Substitutions in a minibinder against a DUF3168 protein

The target was a DUF3168 domain-containing protein from Enterococcaceae, possibly a single domain of it.

Target sequence: MTFKDPYSELYEALFVTLEQTGYETYGHLPDDDASYPFVFLGEQWSKDRQTKTRTLGSTNIMIHVYDHDDKRRELNQVLADVRKIVHELHQTKNFNWLVTESSTEVIYENTTNFGTSLAHGVLDITLEFE

Starting design: SERRRRQFERFYRLGSRYLARQLARYLARRAASRDAGERERLDRQQDRRARNFAAYMRRLADRAFQ

The starting design, a 66-residue minibinder with two helices, could not be placed on the target with confidence. All structures and outcomes here were computed, and none was measured in an experiment. Each variant was built on the current lead, initially the starting design. Residues are the binder's unless marked as the target's.

1. The first variant combined R17E and R21K in helix 1 with R41T in helix 2, where no contacts could yet be assigned. It ranked lower than the starting design. Its placement was also uncertain, leaving no structural explanation.

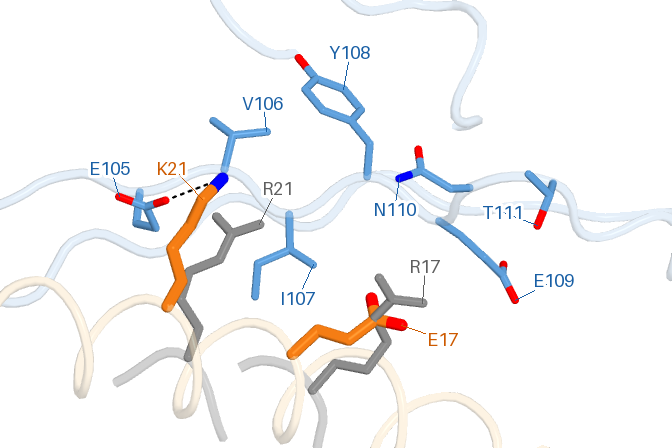
R17E and R21K near target Glu105, Ile107 and Glu109, with old side chains gray, new ones orange and target residues blue. Dashes in these pictures mark polar contacts in a single prediction; the description keeps to bonds found in a majority of the models.

2. R10L and L14G changed two helix 1 residues whose partners were likewise unknown. Predicted binding was weaker, and no reliable pose emerged. Glycine tends to destabilize helices, which may have contributed.

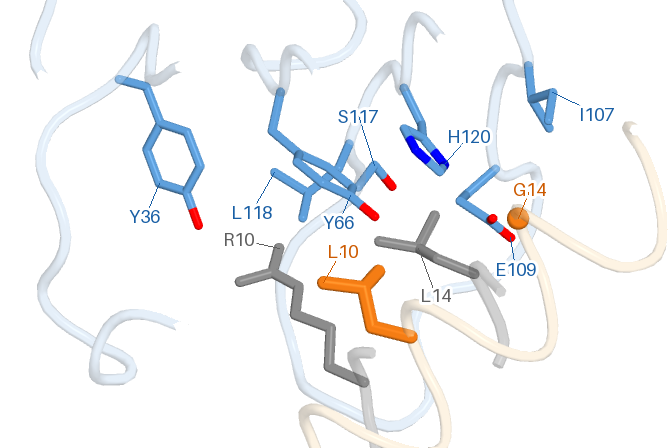
R10L and L14G near target Tyr66, Glu109 and Leu118.

3. F8Y and R10Q added a hydroxyl and removed a positive charge in the still unplaced helix 1. This variant ranked far higher and became the current lead. In a now defined pose, Gln10 hydrogen-bonded to target Glu109 and the target Thr116 backbone, and packed against target Glu109 and Leu118. Tyr8 had no consistent partner, so the glutamine's amide was the likelier contributor, though neither substitution was tested alone.

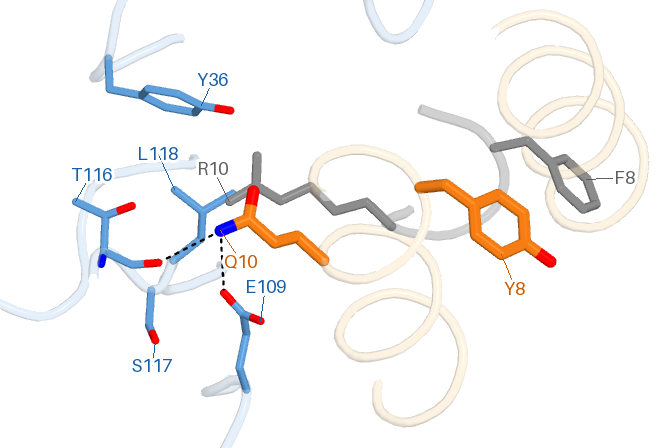
R10Q and F8Y, with target Glu109, Thr116 and Leu118.

4. Next came R17Y, R49N and R59N. Arg17 had rested on target Ile107 and hydrogen-bonded to the backbone of target Tyr108 and Glu109; Arg59 grazed target Leu29, and Arg49 had no regular partner. The modelled interaction became much weaker, and the pose uncertain. Tyrosine probably could not reproduce arginine's bonds to the backbone.

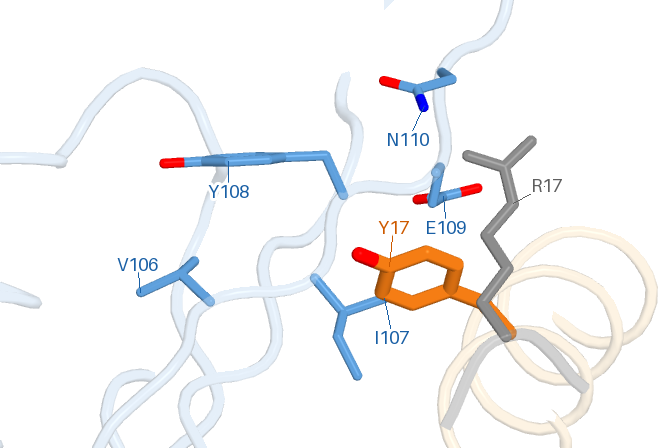
R17Y overlaid on the earlier pose, beside target Ile107, Tyr108 and Glu109.

5. Q22N, R48E and Y56L replaced residues that respectively brushed target Glu105, lay against target Trp45 and packed against target Leu29. The variant ranked far worse and could not be reliably placed. Shorter side chains may have given up both helix 2 packing contacts.

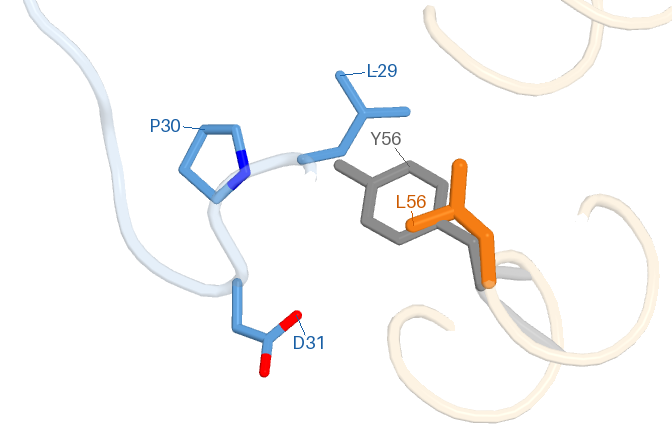
Y56L overlaid on the earlier pose, beside target Leu29, Pro30 and Asp31.

6. N52Q and R59Q altered residues in light contact with target Glu43 and Leu29, respectively. The pair was expected to hurt binding. Gln52 gained packing against target Met62 and hydrogen bonds to target His64 and the target Glu43 backbone, while Arg3 moved its salt bridge from target Asp33 to target Asp32. These contacts did not explain the decline.

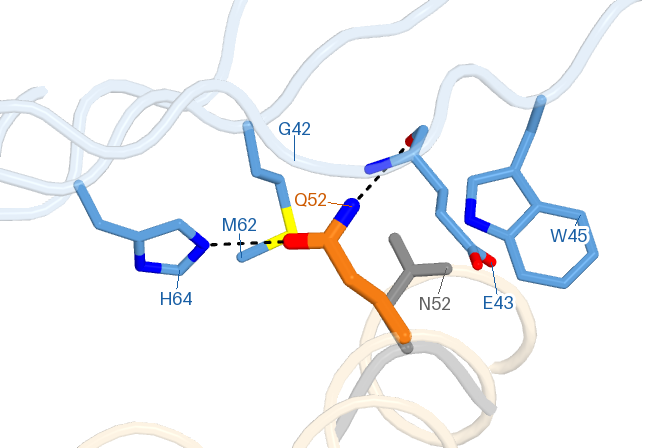
N52Q near target Glu43, Met62 and His64, with the old binder overlaid on the new pose.

7. R6Y replaced an arginine without a lasting contact, and Q22P a glutamine that just reached target Glu105. Predicted binding was much weaker, with no dependable pose. Proline lacks the backbone hydrogen-bond donor a helix needs and may have distorted helix 1.

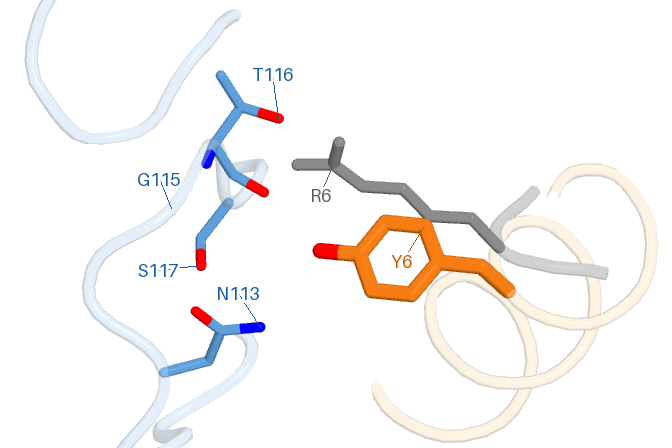
R6Y overlaid on the earlier pose, near target Asn113, Thr116 and Ser117.

8. R13K, R21M and Q22E came together. Arg13 had formed a salt bridge with target Glu109. Arg21 had formed one with target Glu105, also meeting target Ile107 and the target Val106 backbone, while Gln22 skimmed target Glu105. The variant ranked far lower and lost its defined pose. Removing a positive charge and adding a negative one beside target Glu105 plausibly turned attraction into repulsion.

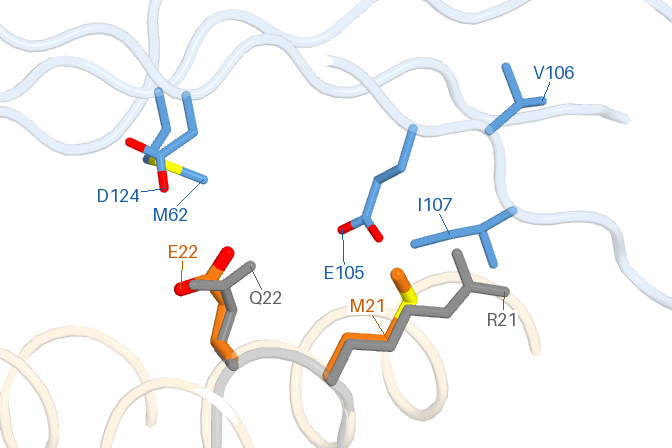
R21M and Q22E overlaid on the earlier pose, near target Glu105, Val106 and Ile107.

9. This variant carried L14I, R21H and N52A. Leu14 had nestled among target Tyr66, Ile107, Tyr108, Glu109, Leu118 and His120; Arg21 paired with target Glu105, and Asn52 grazed target Glu43. It ranked worse. Ile14 kept all those neighbours except target Tyr108, and Ala52 packed against target Glu43, but His21 retained only target Ile107. Losing the salt bridge, along with Gln10's hydrogen bond to target Glu109, probably outweighed gains elsewhere.

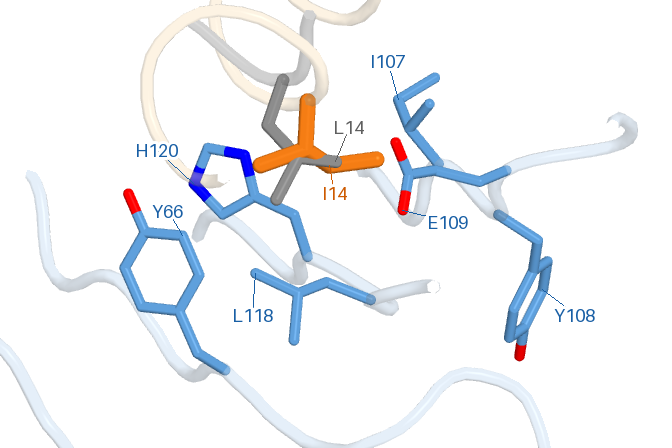
L14I among target Tyr66, Ile107, Leu118 and His120.

10. L14M changed the same well-surrounded leucine, and R29L an arginine with no stable target contact. The modelled interaction got much weaker, and placement became unreliable. Flexible methionine may have fitted less well than leucine, although an effect of Leu29 on the binder itself could not be excluded.

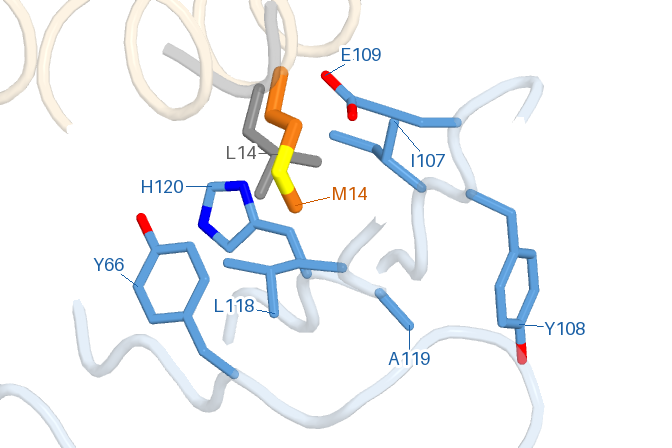
L14M among target Tyr66, Ile107, Leu118 and His120.

11. F11Y was combined with R21A and N52E. Phe11 had packed against target Phe38, Tyr66 and Leu118, while Arg21 bridged to target Glu105 and Asn52 lay by target Glu43. The variant ranked far worse, without a trustworthy pose. Possible costs included a hydroxyl in a hydrophobic patch, a missing salt bridge and an acid facing another acid.

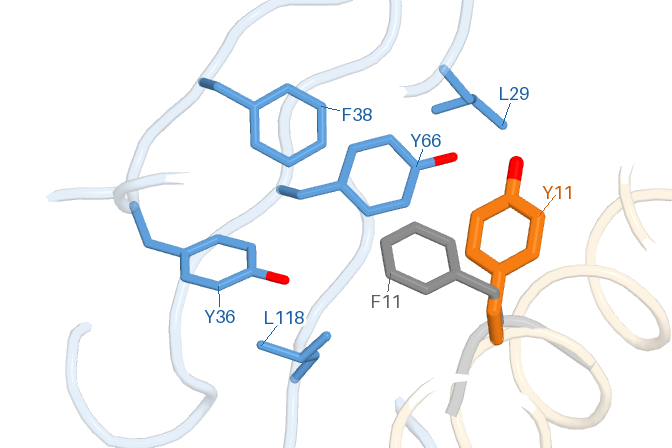
F11Y overlaid on the earlier pose, beside target Phe38, Tyr66 and Leu118.

12. Q45F and Y56F placed phenylalanines in helix 2, where Gln45 had no consistent partner and Tyr56 leaned on target Leu29. Predicted binding was far weaker. Phe56 kept that contact, and Phe45 packed against target Glu43, Gln44 and Trp45, while Arg48 left target Trp45. The new ring may have displaced Arg48, but the contacts hardly explained so large a drop.

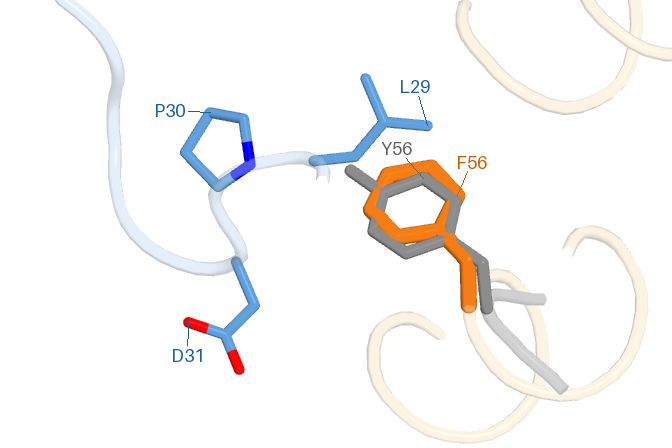
Y56F beside target Leu29, Pro30 and Asp31.

13. R6N, R13N and Y18R all fell in helix 1. Arg6 had no lasting contact, Arg13 paired with target Glu109, and Tyr18 covered target Ile107 and Val122. The variant ranked far lower and had no clear placement. It probably suffered from losing a salt bridge and putting a charge against hydrophobic strand residues.

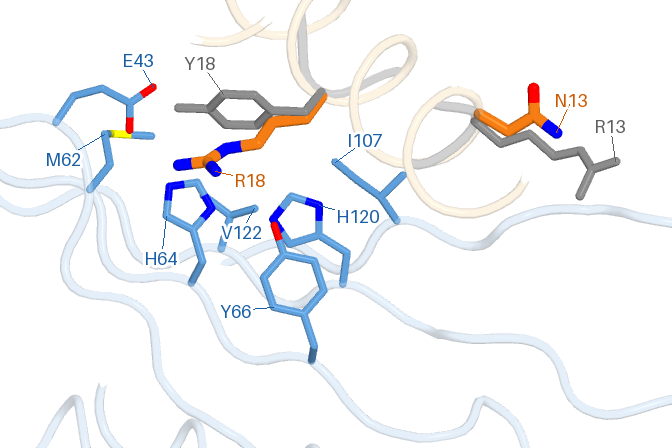
Y18R and R13N overlaid on the earlier pose, with target Ile107, His120 and Val122.

14. Q7F, N52Q and R63K changed residues at the fringe: Gln7 brushed target Asp32 and Asp33, Asn52 target Glu43, and Arg63 target Asp31. Predicted binding was stronger, making this the current lead. Phe7 packed against target Asp31 and Asp32, and salt bridges joined Lys63 to target Asp31 and Arg49 to target Glu43. Gln52 remained marginal. A better fit to the acidic loop seemed the likeliest reason.

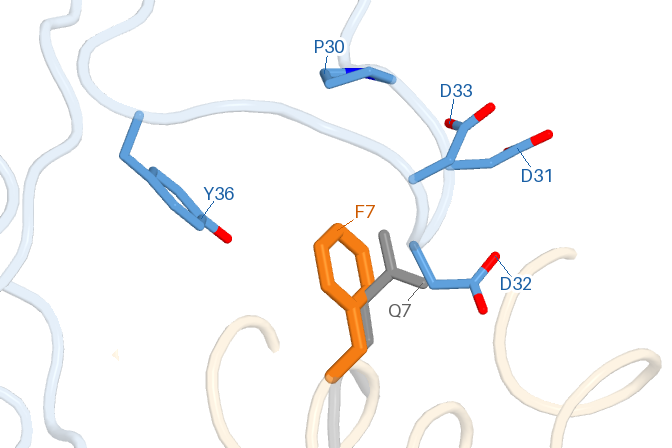
Q7F beside target Asp31, Asp32 and Asp33.

15. L14A, R44N and L60I replaced the closely packed Leu14, the unengaged Arg44, and Leu60, which grazed target Asp31. The modelled interaction became far weaker. The binder shifted, with Ala14 touching only target His120, Ile60 meeting target Leu29 and Asn44 still unengaged. Arg3 and Arg4 lost contacts with target Asp32. Alanine was probably too small to fill leucine's place.

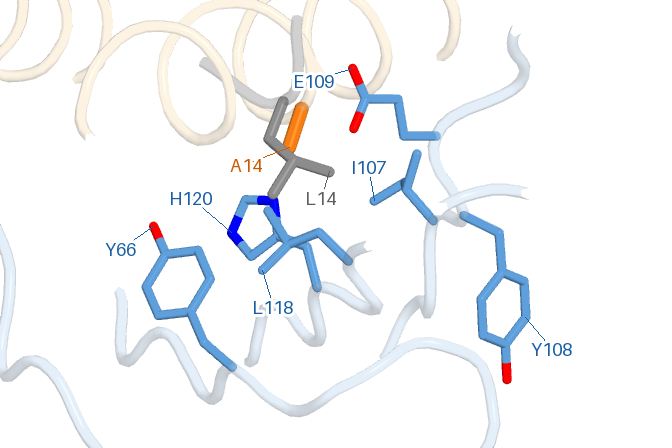
L14A among target Tyr66, Ile107, Leu118 and His120.

16. F11L, R25K and Q45D followed. Phe11 had sat against target Phe38, Tyr66 and Leu118, Arg25 lacked a regular partner, and Gln45 by now rested on target Trp45. The variant ranked higher and became the current lead. In a shifted pose, Lys25 formed a salt bridge with target Glu105, and Tyr8 hydrogen-bonded to the target Pro30 backbone. These gains may have offset apparent costs: Leu11 touched only target Tyr66, and Asp45 lay near the like-charged target Glu101.

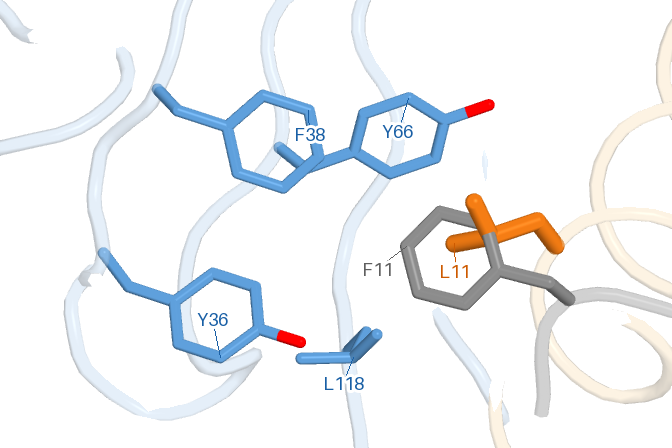
F11L beside target Phe38, Tyr66 and Leu118.

17. L11F and Y56W enlarged two side chains. Leu11 had touched target Tyr66, while Tyr56 now hydrogen-bonded to that residue and packed against target Leu29, Phe40, Glu43 and His64. The variant ranked far worse. Phe11 regained its former contacts, but Trp56 lacked the hydrogen bond and the target Glu43 contact, and Arg3, Arg4 and Gln10 each lost an interaction. Two bulkier residues around target Tyr66 may have suited the shifted pose poorly.

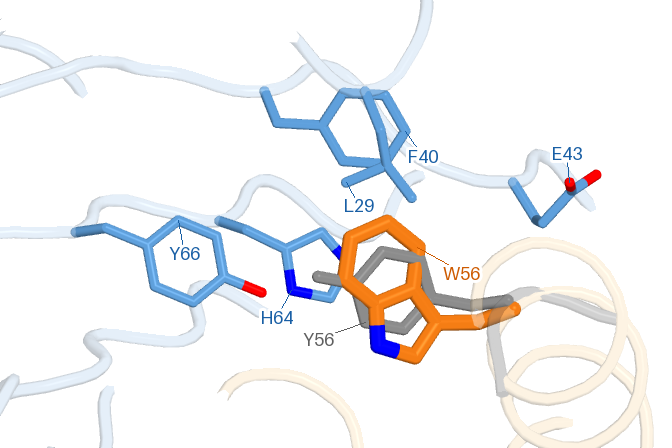
Y56W among target Leu29, Phe40, His64 and Tyr66.

The best design was variant 16, which ranked far above the start and had a confidently predicted interface. It carried Q7F, F8Y, R10Q, F11L, R25K, Q45D, N52Q and R63K.

Final design: SERRRRFYEQLYRLGSRYLARQLAKYLARRAASRDAGERERLDRDQDRRARQFAAYMRRLADKAFQ

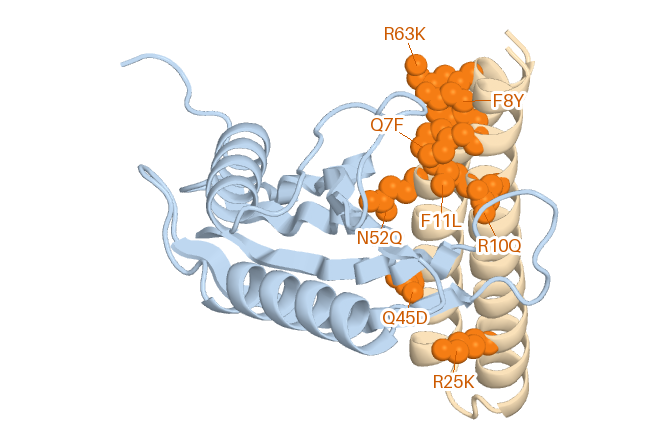
The final complex, with the target pale blue, the binder pale orange and side chains that differ from the start as orange spheres.

Because substitutions always came in groups, preferences at single positions remained inferences. In helix 1, the predictions favored Leu14 and Tyr18 packing onto the target's strands around target Ile107, with Leu11 against target Tyr66. Polar residues flanked this core: Gln10 and Arg13 at target Glu109, Arg17 at the target backbone, and positive Arg21 and Lys25 at target Glu105. Arg3, Arg4, Phe7 and Tyr8 engaged the target's acidic loop.

In helix 2, the favored design set aromatic Phe53 and Tyr56 against the strands, with Tyr56 hydrogen-bonding to target Tyr66 and Gln52 to target Asn60. Arg48 and Arg49 paired with target Asp124, and Arg59 with target Glu43. The predictions disfavored every variant that replaced Leu14 or Tyr56, even conservatively, removed Arg13, Arg17 or Arg21, put a charge at position 18, or introduced glycine or proline into helix 1.